# Minibinder design against the thioesterase PaaI

The target is hydroxyphenylacetyl-CoA thioesterase PaaI from Burkholderiales.

Target sequence: MTARHPTAAAAASPAEAQATAEAVREAMSRDDAVIRLLGLEVVTIGPGSARVSMQVRADMLNGFGICHGGLIATLADAAFAYACNAYNVQTVASGFSVELLAGAHEGDRLMAVAREASRKGRLGVYDIEVDDQHGRRIALFRGHSYTMVGRPVVGGAPLNPRGG

Starting minibinder sequence: SNLDKLRKYFSDDDLREIFRRVREAGGKLTVRETFKLLRKFAKNLDAEILAAGLILINRVQREARENGVDLEEEFDRVVREHDQ

Predicted complex (target, then binder):
């Protein structure tokens, strides 16, 4: 099929788009202190998508013995950040909402899966689902992004994609 | 390693010439221009090899700046360290 994506930026081949996303993952993760702090693993990245995992540790638990909801939101936010920056244009969150649907326990492996719901001009909407290792839905997260056109993540630009 | 992946498609001389061209462009190639440059030296580059090229070029640019040397000199150092 020779049909192109409807976006103005669709000139890149699928291989180039994937290579761009991989290079963004490398650049962002190199200096991302949150990756190290929480032990996050960016499992996959692609144009408008990312999968990030986190193992729930004892030091992540709240007073009720389940993973702190703010850390689950941080995991989802990481997946959102990689997905929306995967086109190599610096993109920041303008806002998000999170619904915490079930508790996560010590030893659980959580996977945040980010997918682009919409991308129009500078504005993006991304849906992130957080599930545990058994497929139980832990959280739903919706992120709203703003793209700073002309500011690449990779290619000699600053490697701080969240500073705008 | 990214160098190992690239060596399947590029000689070290090819890679050094690529760095020379990046230097002549002032180190300011876009991602798209970088892919075009890589394709001048090898055919049938898939996503993995294109990513390896882009990542290595950005690494060498960063390290050359940090070490105060030109791109070709830093590439030679990266190769020596890799091959030890």
């Amino acid at each position: 099929m020779t049909a192109r994506h409807p976006t103005a930026a669709a000139a890149a081949s699928p291989a180039e788009a994937q290579a761009t996303a991989e290079a963004v993952r490398e650049a962002m993760s190199r200096d991302d202190a949150v990756i190290r702090l929480l032990g996050l693993e960016v499992v996959t990245i692609g144009p408008g998508s990312a999968r990030v995992s986190m193992q729930v540790r004892a030091d992540m638990l709240n007073g009720f013995g389940i993973c702190h909801g703010g850390l689950i939101a941080t995991l989802a936010d990481a997946a959102f950040a990689y997905a929306c920056n995967a086109y190599n244009v610096q993109t920041v969150a303008s806002g998000f909402s999170v619904e915490l649907l079930a508790g996560a326990h010590e030893g659980d492996r959580l996977m945040a899966v980010a997918r682009e719901a919409s991308r129009k001009g500078r504005l993006g909407v991304y849906d992130i689902e957080v599930d545990d290792q058994h497929g139980r839905r832990i959280a739903l997260f919706r992120g709203h992004s703003y793209t700073m056109v002309g500011r690449p993540v990779v290619g000699g630009a600053p490697l701080n994609p969240r500073g705008g | 390693s990214n160098l190992d992946k690239l060596r399947k498609y590029f000689s070290d001389d090819d890679l050094r010439e690529i760095f020379r061209r990046v230097r002549e462009a002032g180190g300011k190639l876009t991602v798209r221009e970088t892919f075009k440059l890589l394709r001048k030296f090898a055919k049938n580059l898939d996503a993995e090899i294109l990513a390896a090229g882009l990542i290595l070029i950005n690494r060498v640019q960063r390290e050359a700046r940090e070490n105060g040397v030109d791109l070709e000199e830093e590439f030679d150092r990266v190769v020596r360290e890799h091959d030890q």

All structures here are predicted, and every shift in binding comes from a computer's assessment of those structures, not from measurement.

## Round 1: D14Q

With D14Q in binder helix 2, predicted binding is stronger. Neither side chain keeps contact with the target, so the benefit of removing this negative charge is presumably indirect. Elsewhere, binder loop residue L29 gains a backbone hydrogen bond to target G156. This variant becomes the template, the best design so far, on which later changes are made and against which they are compared.

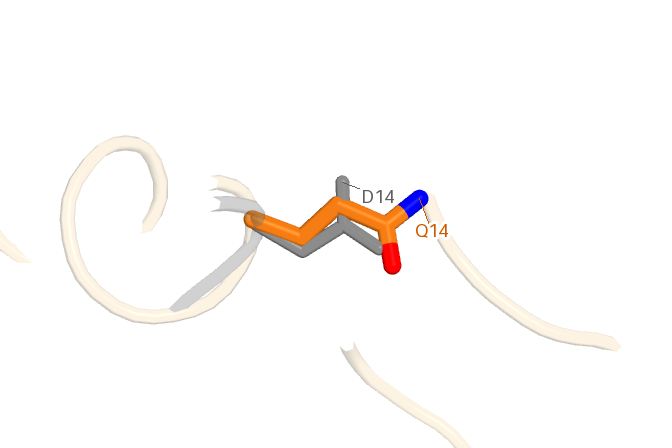
D14Q, with the old binder overlaid on the new pose, the old side chain gray and the new one orange; target residues, blue in close-ups, are too distant to appear. Throughout, dashed lines are the polar contacts of just the one model drawn; only those that persist from model to model count as bonds in the text.

## Round 2: F19Q and L29T

The pair F19Q and L29T underperforms badly in silico. Binder T29 only grazes target G155, whereas L29 made the backbone bond to G156, and binder N58 now leans on target V154. Position 19 in binder helix 2 stays off the interface, but replacing its aromatic ring with a polar amide could weaken the binder's fold. The two effects cannot be separated here.

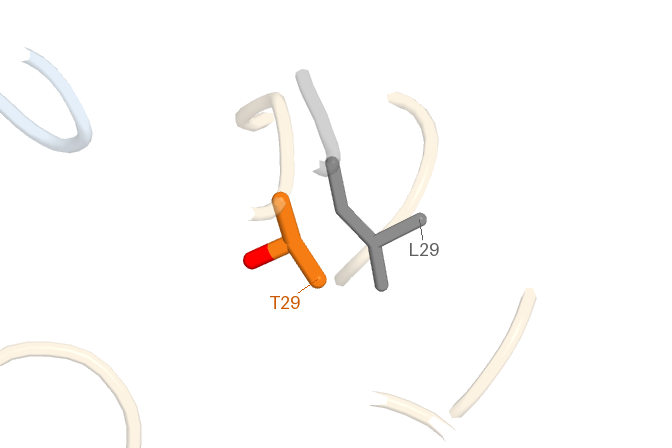
L29T, with the old binder overlaid on the new pose and no target residue near enough to show.

## Round 3: F35L

F35L, in binder helix 3, leaves predicted binding essentially unchanged. The phenylalanine covers target E16 and A19, while the smaller leucine reaches only E16. Binder L54 picks up A19 and binder V31 settles against target T20, which may compensate for the missing ring. The template keeps F35.

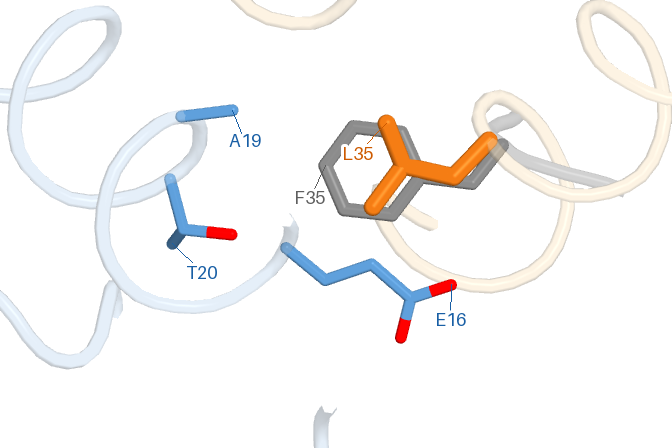
F35L beside target E16, A19 and T20.

## Round 4: N58E

Predicted binding weakens with N58E in binder helix 4. The asparagine only brushes target V154, whereas the glutamate rests against it and forms a salt bridge with target R30. These contacts look favorable and do not explain the decline. In general, an exposed salt bridge can yield little once its charges have shed water. The change is not kept.

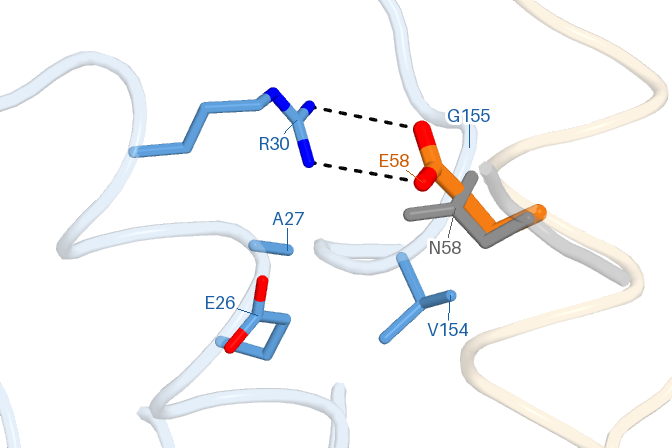
N58E with target E26, A27, R30, V154 and G155.

## Round 5: L50I

L50I, also in helix 4, makes predicted binding much weaker. Binder L50 nestles against target A15 and E16, but with isoleucine the binder can no longer be placed reliably. The two side chains are equal in size and similarly hydrophobic, which points to shape: isoleucine branches next to the backbone, and may fit this spot or the helix less well. L50 stays.

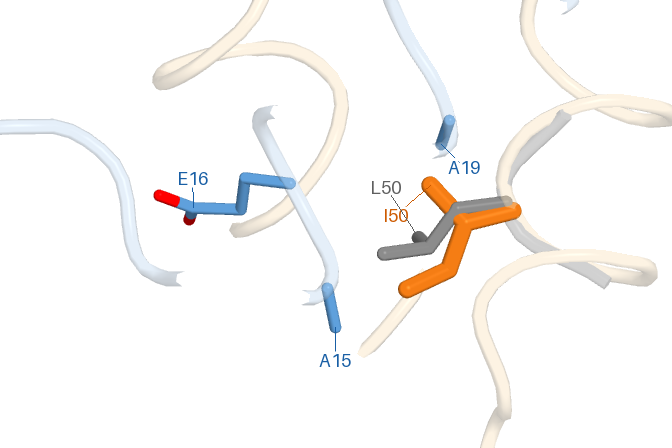
L50I next to target A15, E16 and A19.

## Round 6: G27A, F35L and L50F

Together, G27A, F35L and L50F fall far short of the template in silico. No dependable bound arrangement emerges. In the template, binder loop residue G27 skims target G156, F35 covers target E16 and A19, and L50 meets target A15 and E16. F35L alone is neutral, so suspicion falls on a bulky ring at the sensitive position 50, although losing a flexible loop glycine could also matter.

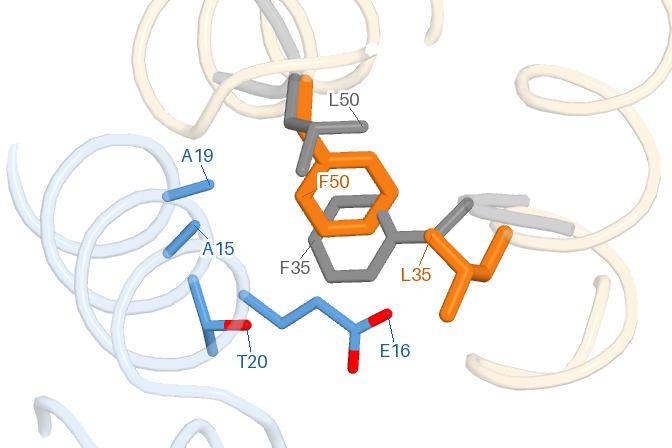
L50F and F35L, with the variant overlaid on the earlier design's pose near target A15, E16, A19 and T20.

## Round 7: R65F

With R65F in binder helix 4, predicted binding drops sharply. The arginine has no lasting contact with the target, yet the variant's placement becomes uncertain, so the contacts offer no explanation. Trading a charged side chain for a hydrophobic ring may disturb the binder or favor competing arrangements. The template retains R65.

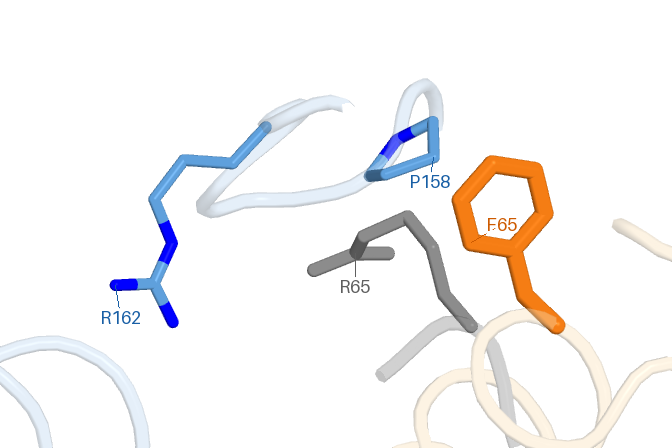
R65F with target P158 and R162.

## Round 8: K28Y, F35Y and R65Q

The combination of K28Y, F35Y and R65Q underperforms by a wide margin in silico. Binder K28 only grazes target G156, while Y28 lies against G156 and A157. Binder Y35 preserves the ring's contacts with target E16 and A19, and adds hydrogen bonds to T20 and to the backbone of E16 and T20. Binder Q65 brushes target P158, and the bond from binder L29 to G156 disappears.

The added contacts do not account for the result. Burying a hydroxyl at 35 may be costly, or R65 may matter, as round 7 suggests, but no single change can be blamed.

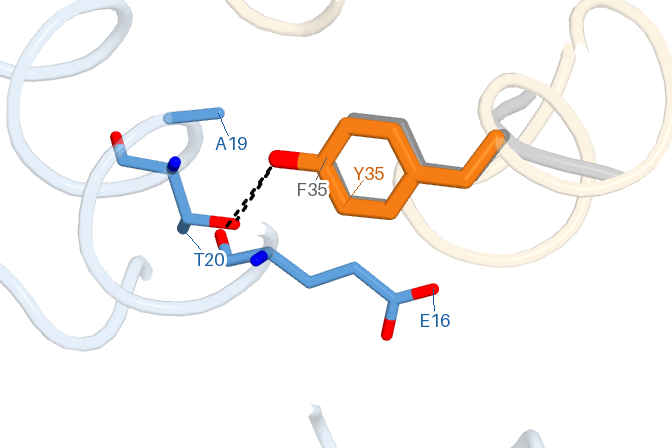
F35Y beside target E16, A19 and T20.

## Round 9: A47Q and G68E

Predicted binding is weaker after A47Q and G68E. Binder Q47, in helix 4, still meets target A15 and Q18, but nearby contacts slip: binder L50 loses A15 and binder A51 loses target E22. The backbone bond from binder L29 also goes. The longer glutamine may wedge the helices apart. Position 68 stays clear of the target, though replacing its glycine could strain that binder loop.

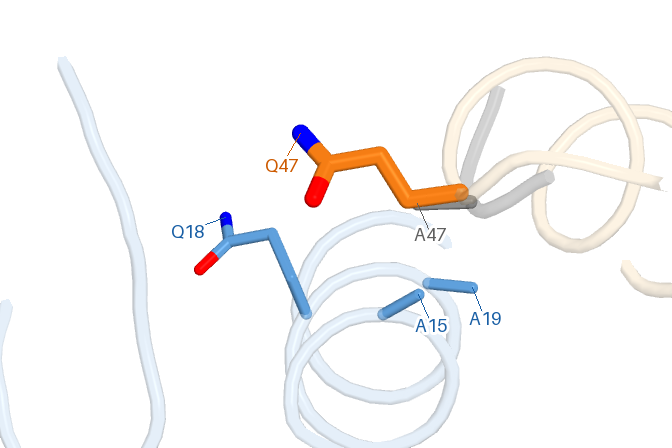
A47Q against target A15, Q18 and A19.

## Round 10: I55R and R59Q

I55R with R59Q, both in binder helix 4, gives far weaker predicted binding. The variant has no trustworthy position on the target. Binder I55 normally lies across target A23 and E26, while R59 makes no sustained contact. Arginine could in principle pair with E26, but losing a compact hydrophobic cover for A23 is a plausible cost. Neither change is tested alone or kept.

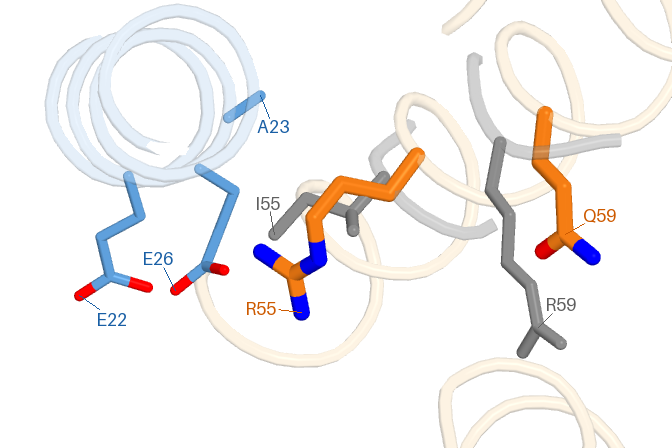
I55R and R59Q near target E22, A23 and E26.

## Round 11: R32N, A51S and N58H

In silico, the variant carrying R32N, A51S and N58H heavily underperforms the template. Binder S51 keeps the alanine's contacts with target A19 and E22, binder H58 leans more fully on target V154, and position 32 in helix 3 remains off the interface. The bond between binder L29 and target G156 is lost. A polar hydroxyl may suit the surface of A19 poorly, but the contacts do not single out a cause.

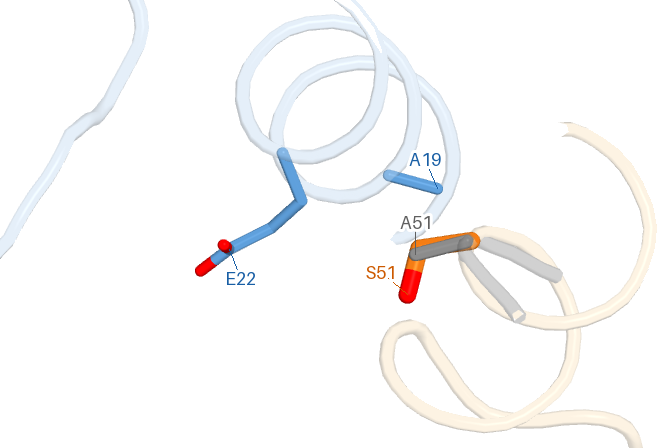
A51S facing target A19 and E22.

## Round 12: F35I, A47S and D70T

F35I, A47S and D70T together perform about as well as the template in silico. Like leucine, binder I35 holds target E16 and yields A19 to binder L54. Binder S47 retains target A15 and Q18, consistent with a site that accepts small side chains, and loop position 70 remains away from the target. The backbone bond from binder L29 vanishes without a net penalty, suggesting that it is dispensable. The template is unchanged.

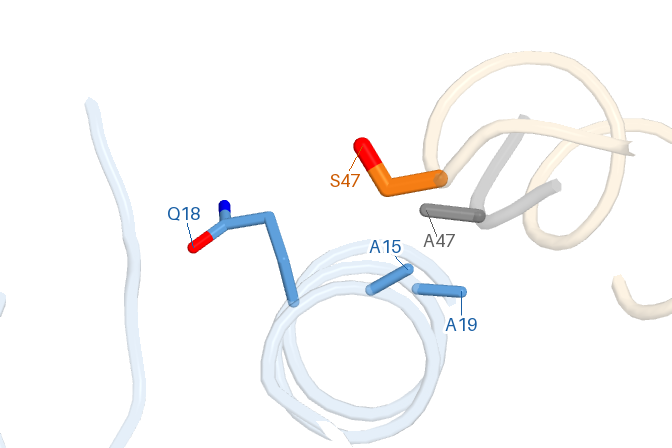
A47S against target A15, Q18 and A19.

## Round 13: V31I, T34R and N58E

The set V31I, T34R and N58E outperforms the template in silico. In binder helix 3, V31 only skims target T20, N88 and V154, whereas the larger isoleucine sits firmly against N88. Binder R34, like the threonine, has no persistent partner. Binder E58 again pairs with target R30 and rests on V154. Binder L54 gains target A19, and binder L29 loses its backbone bond.

Since N58E alone underperforms, better filling at 31 is an attractive explanation, though it is not isolated. All three changes enter the template.

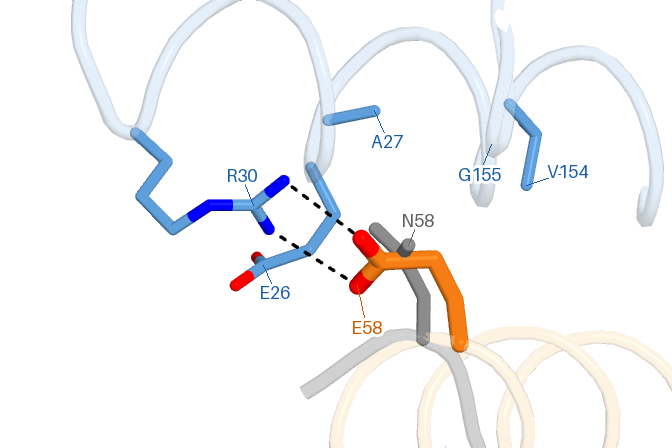
N58E with target E26, A27, R30, V154 and G155.

## Round 14: F35L and V60I

Predicted binding holds level with F35L and V60I. Binder L35 once more keeps target E16 and gives up A19, while position 60 in helix 4 does not engage the target with either side chain. The salt bridge from binder E58 to target R30 is lost, hinting that it contributes little. Neither change is adopted.

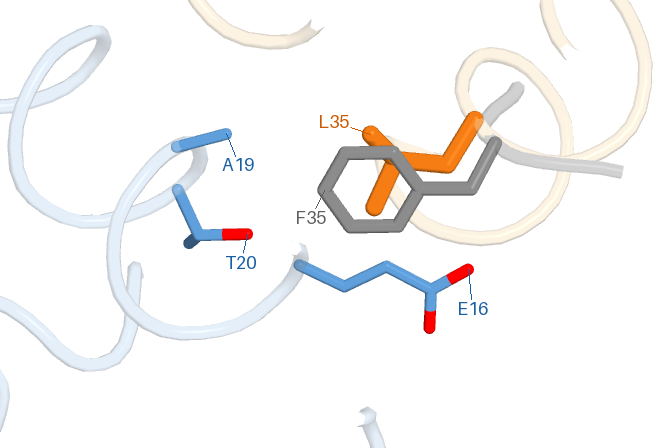
F35L beside target E16, A19 and T20.

## Round 15: V22I and E58N

V22I combined with E58N makes no appreciable difference in silico. Returning binder position 58 to asparagine exchanges the salt bridge to target R30 and the packing against V154 for glancing contacts with A23, V154 and G155. Binder position 22, in helix 2, stays off the interface. Unless the changes offset each other, the glutamate adds little. The template keeps V22 and E58.

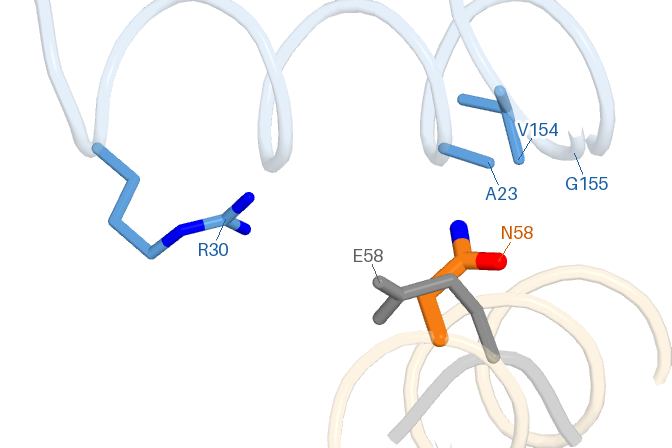
E58N near target A23, R30, V154 and G155.

## Round 16: V22I and L29T

Pairing V22I with L29T strengthens predicted binding. Binder L29 has no stable contact in this template, whereas T29 restores the backbone hydrogen bond to target G156. Binder E58 trades its salt bridge with target R30 for a hydrogen bond to the backbone of G155, and binder I22 remains away from the target.

Because the bond at 29 uses main-chain atoms, any help from threonine probably comes through loop shape. L29T is also part of the large decline in round 2, so either F19Q drives that loss or threonine's effect depends on its surroundings. Both changes join the template.

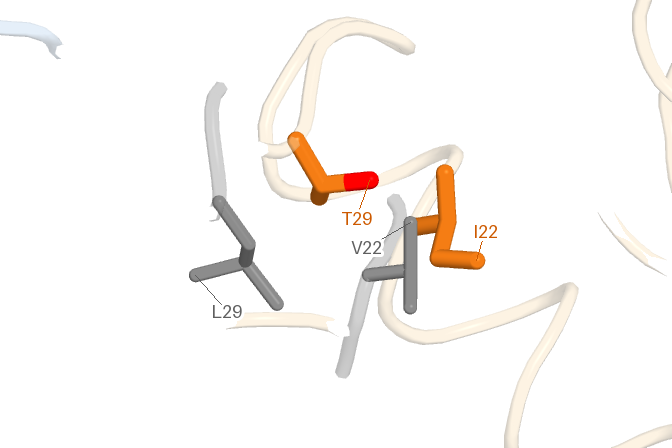
L29T and V22I, with the old binder overlaid on the new pose and no target residue near enough to show.

## Round 17: L50V

Predicted binding is far weaker with L50V. Binder V50 meets target A19 instead of A15 and E16, and a new salt bridge from binder R32 to E16 does not make up the difference. Valine is shorter than leucine and, like isoleucine, branches beside the backbone. Along with the isoleucine and phenylalanine variants, this suggests that the site needs leucine's particular reach and shape. L50 remains.

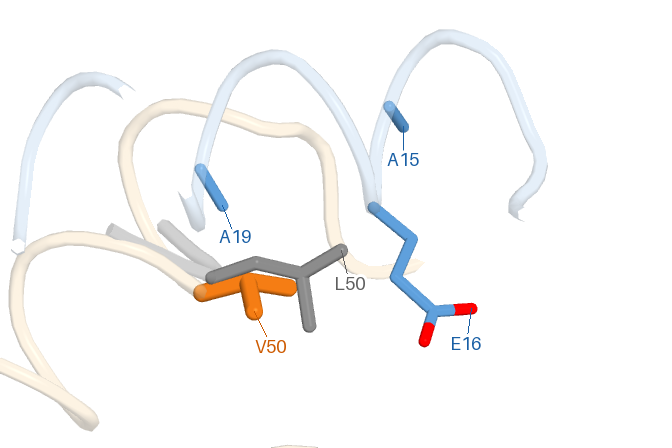
L50V next to target A15, E16 and A19.

## Round 18: R34Q

R34Q performs on a par with the template in silico. Binder R34 lightly brushes target V154, G155 and G156, and glutamine gives up these contacts. Binder E58 switches from the G155 backbone back to target R30. Neither the arginine nor the choice of partner for E58 appears decisive, and the template keeps R34.

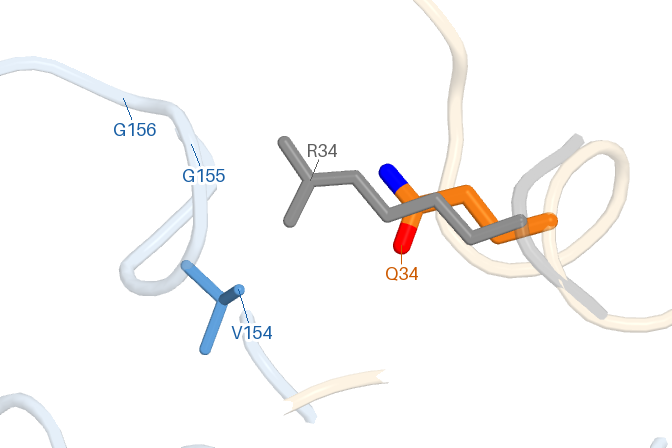
R34Q near target V154, G155 and G156.

## The resulting design

The best design overall comes from round 16 and carries D14Q, V22I, L29T, V31I, T34R and N58E. Its interface is modelled with confidence, and its predicted binding is much stronger than that of the starting design.

Final sequence: SNLDKLRKYFSDDQLREIFRRIREAGGKTTIRERFKLLRKFAKNLDAEILAAGLILIERVQREARENGVDLEEEFDRVVREHDQ

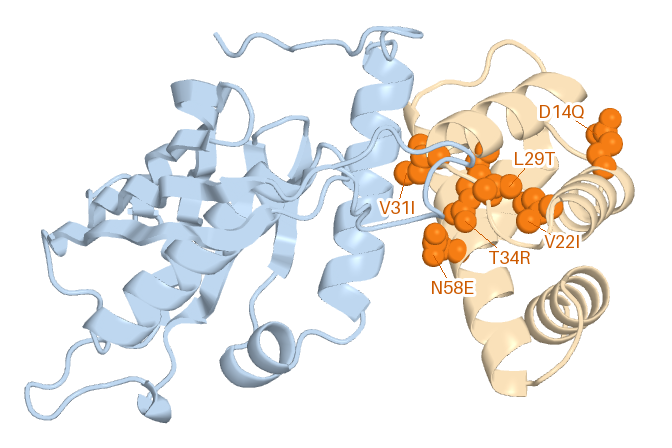
The whole final complex, with the target pale blue, the binder pale orange and the side chains that differ from the start as orange spheres.

## What the target wants from a binder

The predictions favor close, mostly nonpolar packing along the target helix from A15 to E26, largely supplied by binder helix 4. Leucine at binder position 50, against target A15 and E16, is the clearest requirement. Small side chains appear to suit binder position 47, facing target A15 and Q18, and position 51, facing A19 and E22, where alanine is the safer choice. Binder L54 and I55 provide hydrophobic cover for target A19, A23 and E26. In binder helix 3, position 35 accepts phenylalanine, leucine or, in combination, isoleucine, while R39 forms a salt bridge with target E16 whose value is untested.

At the target's loops, the best model places binder I31 against N88 and V154, bonds the backbone of binder T29 to G156, and lets binder E58 reach V154 and G155. These changes arrive in groups, so their individual worth is uncertain. A salt bridge to target R30 brings no evident predicted gain, and the binder tolerates R62 against that residue despite their like charges.

The predictions argue against isoleucine or valine at binder position 50 and phenylalanine at 65. Less certainly, since they appear only alongside other changes, they disfavor F19Q, F35Y, A47Q, L50F, A51S and I55R. Extra polar contacts alone do not ensure stronger predicted binding, and binder positions away from the interface can shift it in either direction.